Swapping side chains on a minibinder against a DUF5655 protein

A protein surface that mixes oily and charged groups poses a chemical problem: a binder must shield the oily parts from water without burying charges that have no partner. The site studied here, on a DUF5655 domain-containing protein from Bacteroidota, was such a surface. All structures and binding effects described below came from computation rather than measurement.

The target sequence was: MDKRTDEIIIRFENSWNNTEAFYRNLLEKHTGFNFVAPILEFIQELKNSGESKNFRLGTSMHTLIISRSVEHGLREDQKEIRIEKVNNLPDGFEYEVIMRQGKNVFRVYRVHNLNDEKVLNLLATLKETLID

The starting minibinder, 77 residues long, was: MSEEEKLEALLEFMLELFKDELKSRGLKEDSPEFKRRYKGVVKLLKKIKEAKKANPGITNEEIAMRFFENVKNLLPN

The predicted pose of the binder on its target:
């Protein structure tokens, strides 16, 4: 196994730790952010299943960003998954889940919870893209 | 900690979160673009604080969600 692969895994794992700490801090330090608890649980479940080796995590405001980026998580030249809690969605939907690359939107889903198969299918699709 | 102090801490945290977001997108704090967007978020937070004064029943969760919904207009694409 080469040194580049090890460095990528370390960077990804650091991004998961940092993102988990970000959401934990929201929940623990500030009233008004209880709505992100399911996002933290989702991250923890994925980490426990080994996905911290496959993706970089980041945040944009309260939005979770999942990508294949080595250097940083706000890339316009790569596909990313964005997961956002959104108020006032109809029919009990609570999250928007978007796959996009820059301004190009490939998928927009609304889901009741993050265990939805559409979310898992998007992760599988993203995993097929190049780590760079 | 008083309810007013908790509100001020929340508003300050959300301001810092926005500043961190601009920096992560490559904007320098001393740049005109950063300063313009910073002024915009300060105005947004002031409007939210005024709305809370006008309706004390607004919860901190509602405040945070109003911020996130409206701040999108102040972020770079």
């Amino acid at each position: 196994m080469d040194k580049r692969t090890d460095e990528i895994i370390i960077r990804f794992e650091n991004s998961w730790n940092n993102t988990e700490a970000f959401y934990r801090n929201l929940l623990e330090k500030h009233t008004g952010f209880n709505f992100v608890a399911p996002i933290l649980e989702f991250i923890q479940e994925l980490k426990n299943s080994g996905e911290s080796k496959n993706f970089r995590l980041g945040t944009s405001m309260h939005t979770l960003i999942i990508s294949r980026s080595v250097e940083h998580g706000l890339r316009e030249d790569q596909k990313e998954i964005r997961i956002e809690k959104v108020n006032n969605l109809p029919d009990g939907f609570e999250y928007e889940v978007i796959m996009r690359q820059g301004k190009n939107v490939f998928r927009v889903y609304r889901v009741h919870n993050l265990n939805d198969e559409k979310v898992l299918n998007l992760l599988a699709t993203l995993k097929e893209t190049l780590i760079d | 900690m008083s309810e007013e102090e908790k509100l001020e801490a929340l508003l300050e945290f959300m301001l810092e979160l926005f500043k961190d977001e601009l920096k992560s997108r490559g904007l320098k704090e001393d740049s005109p673009e950063f300063k313009r967007r910073y002024k915009g978020v300060v105005k947004l937070l002031k409007k939210i604080k005024e709305a809370k004064k006008a309706n004390p029943g607004i919860t901190n969760e509602e405040i945070a969600m109003r911020f996130f919904e409206n701040v999108k207009n102040l972020l770079p694409n």

The binder met the target with its first and third helices, covering the target's Phe22, Leu26, Phe33, Phe35 and Met61. A script chose the swaps, and each candidate was built on and compared with the baseline, meaning the best design up to that point.

The first candidate, p.Leu17Lys, replaced a first-helix leucine that lay against the target's Phe22 and Met61. It was dropped, with binding predicted to be worse. Lysine reached the same partners, so the likely cost was chemical: a charged group gives up favorable contact with water when it sits among nonpolar side chains.

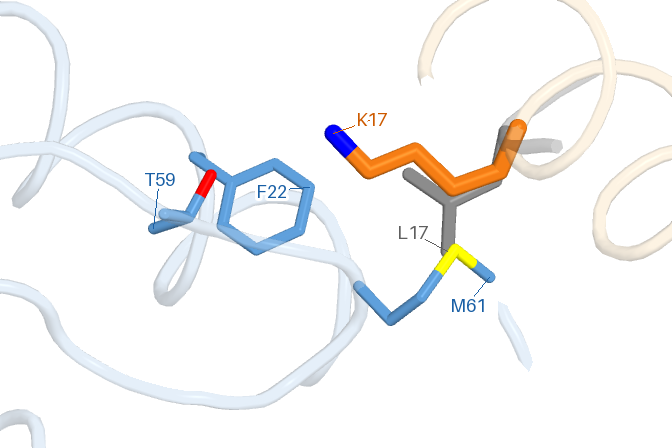
The p.Leu17Lys swap, with the old side chain in gray, the new one in orange, and the target's Phe22, Thr59 and Met61 in blue. In every panel, a dashed line is a polar contact in that particular model; the text follows the consensus of the predictions, so the two can differ.

In p.Phe18Leu/p.Val71Ala, a first-helix and a third-helix residue shrank, both having only grazed the target's Met61. Carrying these swaps, the binder was predicted to attach less firmly. Leu18 settled against Met61 while Ala71 stayed marginal, so the contacts did not explain the loss.

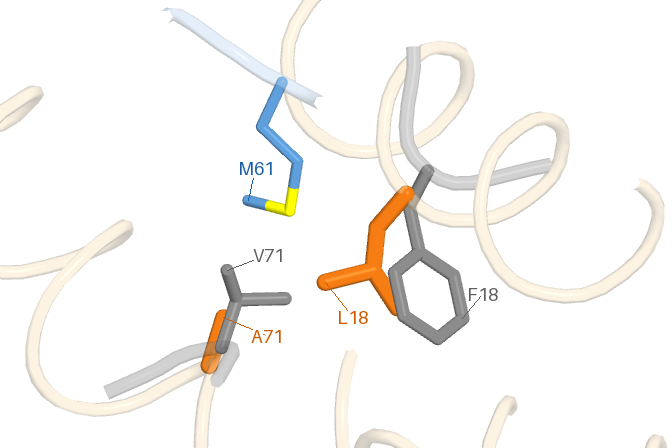
The p.Phe18Leu/p.Val71Ala swaps beside the target's Met61.

Next, p.Leu17Phe/p.Lys72Phe changed the leucine facing the target's Phe22 and Met61, along with a third-helix lysine that formed a salt bridge to the target's Glu84. This variant was expected to show far weaker binding than the baseline. Phe17 additionally reached the target's Leu26, and Phe72 met its Met61 and His62. However, the salt bridge vanished, as did a hydrogen bond from binder Glu21 to target Ser60. Lost polar pairing or crowding may have outweighed the added nonpolar contact.

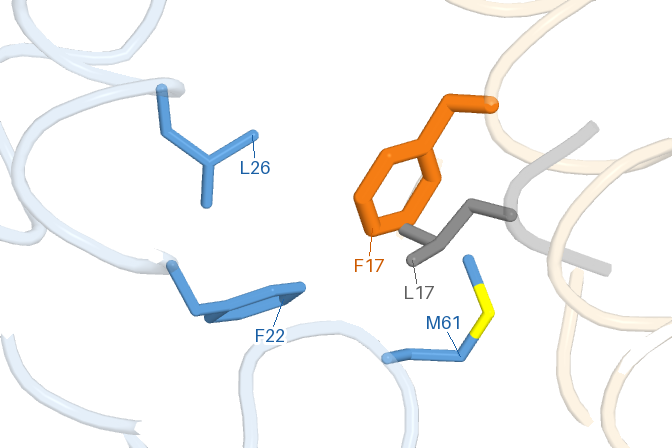
The p.Leu17Phe swap among the target's Phe22, Leu26 and Met61.

The swap p.Ala64Val enlarged a third-helix alanine that rested on the target's Phe33. It was a keeper, predicted to bind far better, and became the baseline. Valine touched the target's Gly32 and Phi33's neighbor Phe35 while retaining Phe33, and binder Leu17 traded target Met61 for Leu26 and Phe33. The extra methyl groups probably filled space that alanine had left empty beside the aromatic rings.

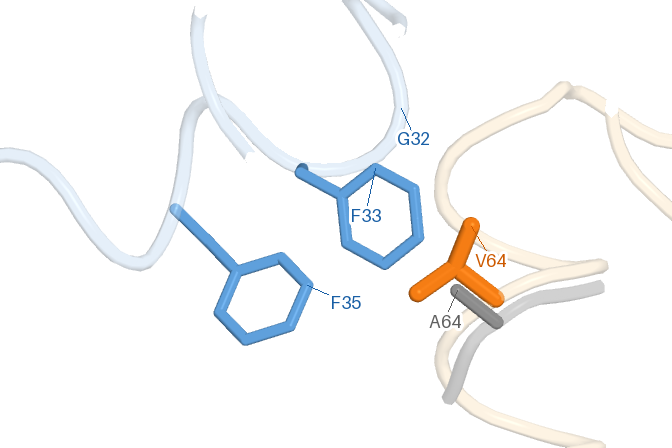
The p.Ala64Val swap against the target's Gly32, Phe33 and Phe35.

With Val64 in place, p.Ala9Asn/p.Val71Arg altered a first-helix alanine without lasting target contact and the valine that brushed the target's Met61. The binder was predicted to hold on far less firmly. Arg71 leaned on Met61 and Asn9 found no partner, while binder Leu10 lost the target's His30 and Phe33. That suggested a disturbed first helix, though this pair alone could not show which swap was responsible.

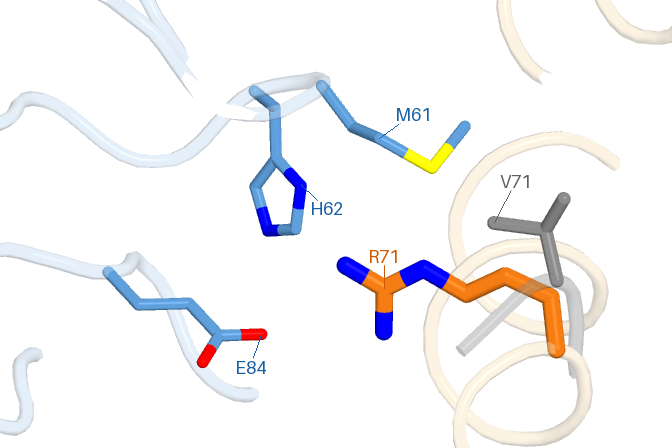
The p.Val71Arg swap near the target's Met61, His62 and Glu84.

The candidate p.Phe13Val removed a first-helix ring that contacted the target's Leu26, Lys29 and Phe33. Its expected binding was on par with the baseline, which stayed unchanged. Valine kept Lys29 and Phe33, and binder Glu61 gained a salt bridge to target Lys85. A smaller nonpolar residue apparently sufficed here, perhaps helped by that new pairing.

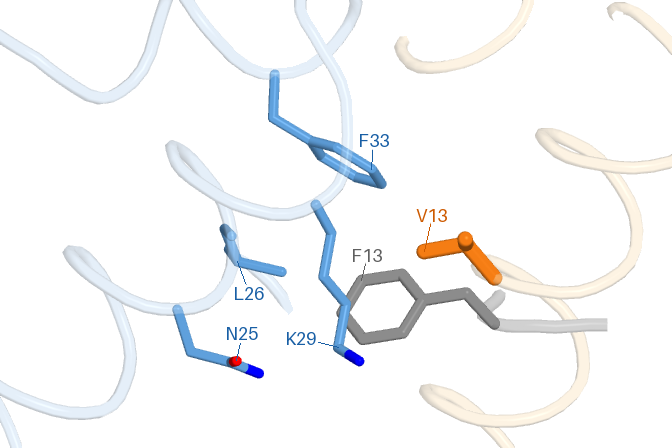
The p.Phe13Val swap beside the target's Asn25, Leu26, Lys29 and Phe33.

In p.Ser24Gln/p.Val64Ala, a first-helix serine with no stable partner grew, and the valine on the target's Gly32, Phe33 and Phe35 reverted to alanine. The variant was discarded, as its computed binding was worse. Gln24 reached the target's Leu74, but Ala64 retained only Phe33. Since valine alone had helped earlier, its removal was the likely cause.

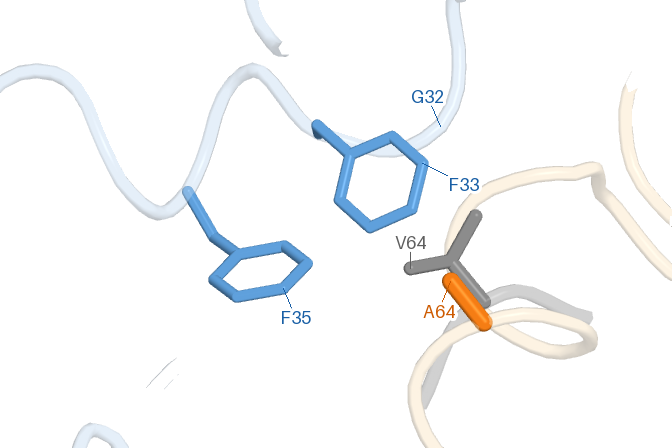
The p.Val64Ala swap facing the target's Gly32, Phe33 and Phe35.

The pair p.Phe13Asn/p.Phe68Asp made two aromatic positions polar. Phe13 had touched the target's Leu26, Lys29 and Phe33, and third-helix Phe68 its Phe33, Phe35, Met61 and His62. With these swaps, the modelled attachment was far less firm. Asn13 met only the target's His30, while Asp68 hydrogen-bonded to His62 but sat near the target's negatively charged Glu84. Lost nonpolar cover and charge repulsion probably both contributed.

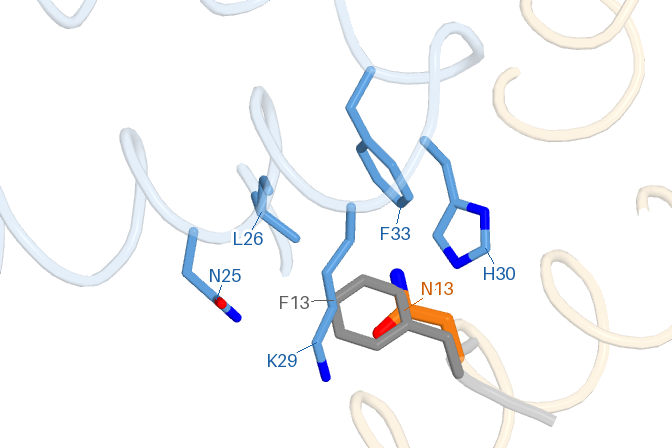
The p.Phe13Asn swap near the target's Leu26, Lys29, His30 and Phe33.

The swap p.Leu45Tyr fell in the second helix, at a leucine with no sustained target contact. The variant was expected to bind more weakly than the baseline. Tyrosine did not engage the target either, yet binder Leu10, Phe13 and Leu17 lost the target's His30, Lys29 and Leu26, respectively. The larger ring may have shifted the binder's helices against one another.

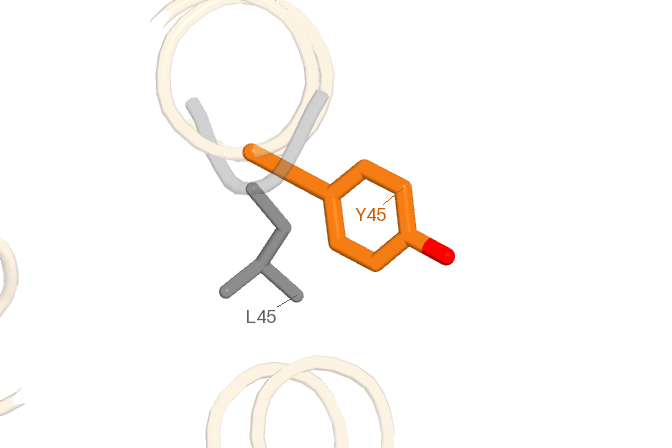
The p.Leu45Tyr swap, with no target residue near enough to draw.

The candidate p.Lys6Gln/p.Asn60Tyr changed a first-helix lysine that had no regular partner and a third-helix asparagine lying against the target's His30. It was kept for its better predicted binding, and both swaps joined Val64 in the baseline. Gln6 remained unengaged and Tyr60 still touched His30, so the contacts offered no clear explanation. An aromatic ring may cover histidine better than an amide does, but neither swap was tested alone.

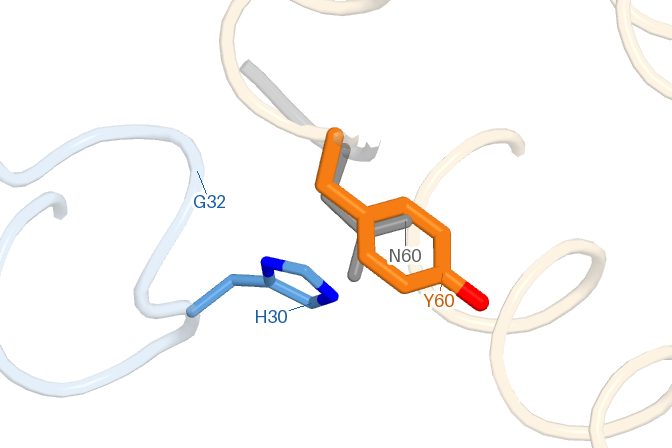
The p.Asn60Tyr swap beside the target's His30 and Gly32.

On this baseline, p.Ala9Asn by itself revisited the first-helix alanine that stood apart from the target. Carrying it, the binder was predicted to attach less firmly. Asn9 also made no steady contact, but the neighboring residues rearranged, with binder Phe13 moving from target Lys29 to His30 and binder Leu17 from target Leu26 to Phe22. Asparagine favors a helix less than alanine does, which may have unsettled this segment.

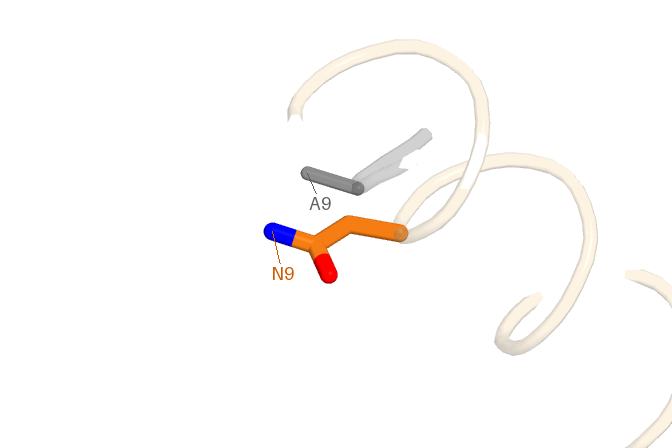
The p.Ala9Asn swap, with no target residue close enough to show.

The swap p.Ser24Lys lengthened the first-helix serine that lacked a target partner. Binding was expected to match the baseline, so serine stayed. Lysine hydrogen-bonded to the target's Thr59, including its backbone, and lay against its Leu74. Such bonds at an interface edge may only repay the cost of displacing water and restraining a flexible side chain.

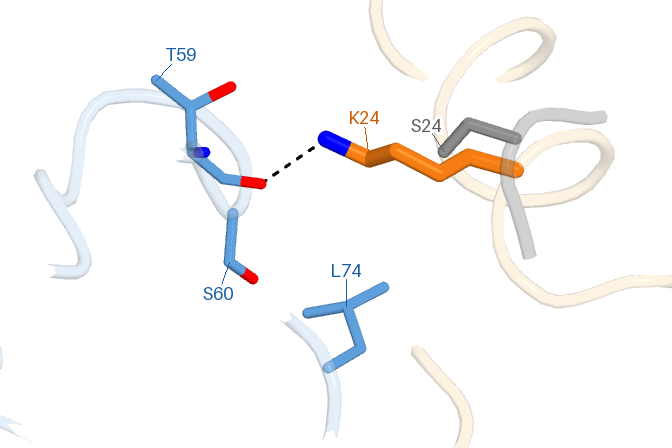
The p.Ser24Lys swap near the target's Thr59, Ser60 and Leu74.

Taken alone, p.Val71Arg replaced the third-helix valine that skimmed the target's Met61. The prediction showed neither gain nor loss to speak of, and the swap was not retained. Arginine made fuller contact with Met61, while binder Leu10 lost the target's His30 and Phe33. Gains and losses may have balanced, with arginine's long chain perhaps leaving its charge in water.

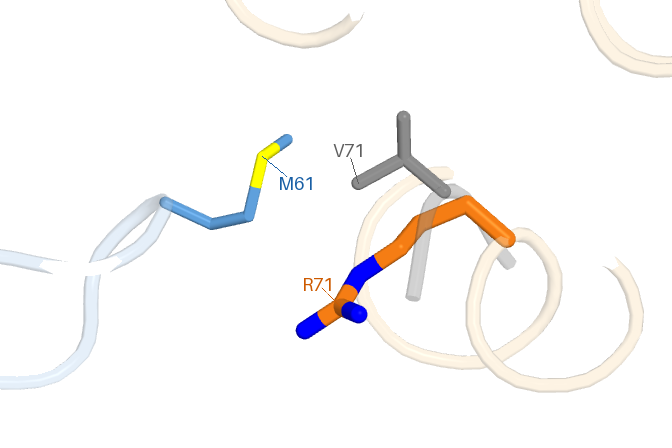
The p.Val71Arg swap next to the target's Met61.

The candidate p.Leu17Met exchanged the first-helix leucine, which now rested on the target's Leu26 and Phe33, for an unbranched residue. With methionine, the binder was computed to hold less firmly. Met17 kept Phe33 but traded Leu26 for the target's Met61. Being nonpolar was apparently not enough, and leucine's compact, branched shape probably fitted better.

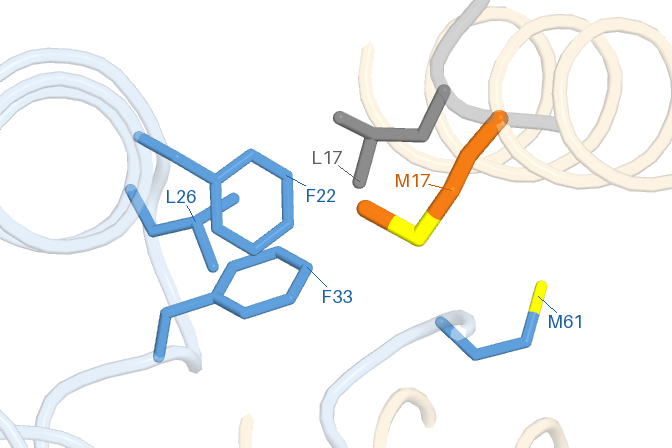
The p.Leu17Met swap among the target's Phe22, Leu26, Phe33 and Met61.

In p.Glu62Asp, a third-helix glutamate without persistent target contact was shortened. Expected binding was about level with the baseline, which again stood. Aspartate barely reached the target's Asn87, and keeping the same charge at a peripheral position presumably changed little.

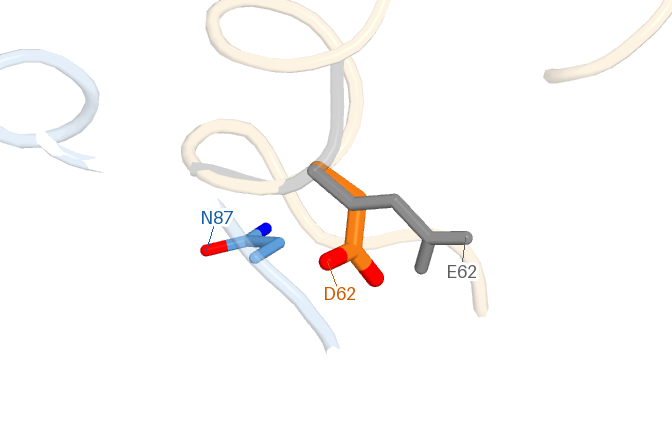
The p.Glu62Asp swap near the target's Asn87.

The pair p.Ala9Asn/p.Val71Arg then returned on the updated baseline, replacing the unengaged alanine and the valine at the fringe of the target's Met61. It was dropped, with far worse predicted binding. Arg71 lay on Met61, Asn9 had no partner, and the first helix lost contacts with the target's Leu26 and Lys29. The single swaps pointed to Asn9 as the main liability, but the larger loss together suggested that their effects did not simply add.

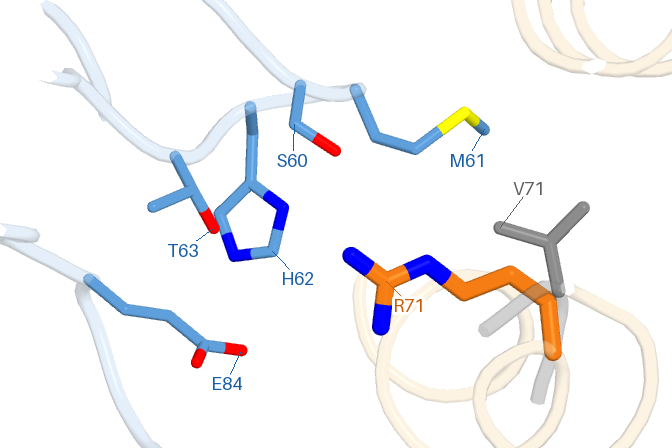
The p.Val71Arg swap with the target's Ser60, Met61, His62, Thr63 and Glu84.

The candidate p.Phe13Glu/p.Leu17Trp altered two first-helix residues that shared the target's Leu26 and Phe33, with Phe13 also touching its Lys29. Carrying both swaps, the binder was predicted to attach far less firmly. It could not be placed reliably on the target, so no new contacts could be assigned. A charge and a bulky ring together plausibly spoiled the fit to this nonpolar patch.

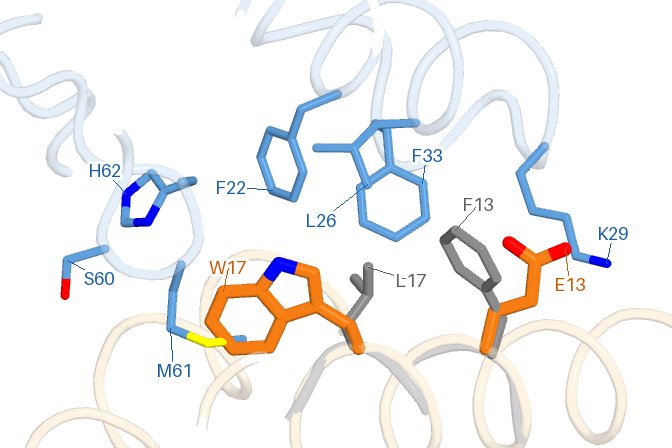
The p.Phe13Glu/p.Leu17Trp variant laid onto the earlier design's pose, near the target's Phe22, Leu26, Lys29, Phe33 and Met61.

The best design overall carried p.Lys6Gln/p.Asn60Tyr/p.Ala64Val. It was predicted to bind far better than the starting design, and its interface was modelled with confidence.

Its sequence was: MSEEEQLEALLEFMLELFKDELKSRGLKEDSPEFKRRYKGVVKLLKKIKEAKKANPGITYEEIVMRFFENVKNLLPN

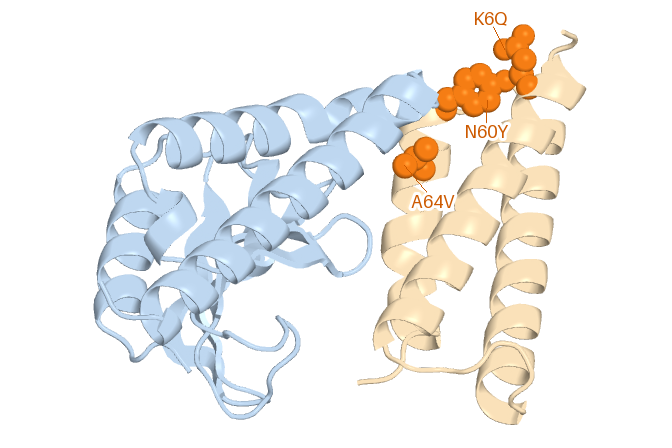
The whole final complex, with the target in pale blue, the binder in pale orange, and the side chains changed from the start as orange spheres.

For this target, the predictions favored closely fitted nonpolar cover over its Leu26, Phe33, Phe35 and Met61. On the binder, valine at position 64 gave the clearest gain. Leucine suited position 17 better than lysine or methionine, and position 13 accepted phenylalanine or valine. Binder Leu10, Met65, Phe67 and Phe68 completed the nonpolar face. Around it, binder Glu21 hydrogen-bonded to the backbone of target Met61, and binder Lys72 paired with target Glu84. Binder Tyr60, beside target His30, was favored in combination with Gln6.

The predictions disfavored candidates that put polar or charged residues into the nonpolar face, brought an acid near target Glu84, or gave up the salt bridge there, although several of these changes were tested only in pairs. They also disfavored asparagine at binder position 9 and tyrosine at 45, where neither had steady target contact. Single swaps that added peripheral contact at binder positions 24, 62 and 71 brought no predicted benefit, whereas a slightly larger nonpolar side chain against the target's Phe33 and Phe35 brought a large one.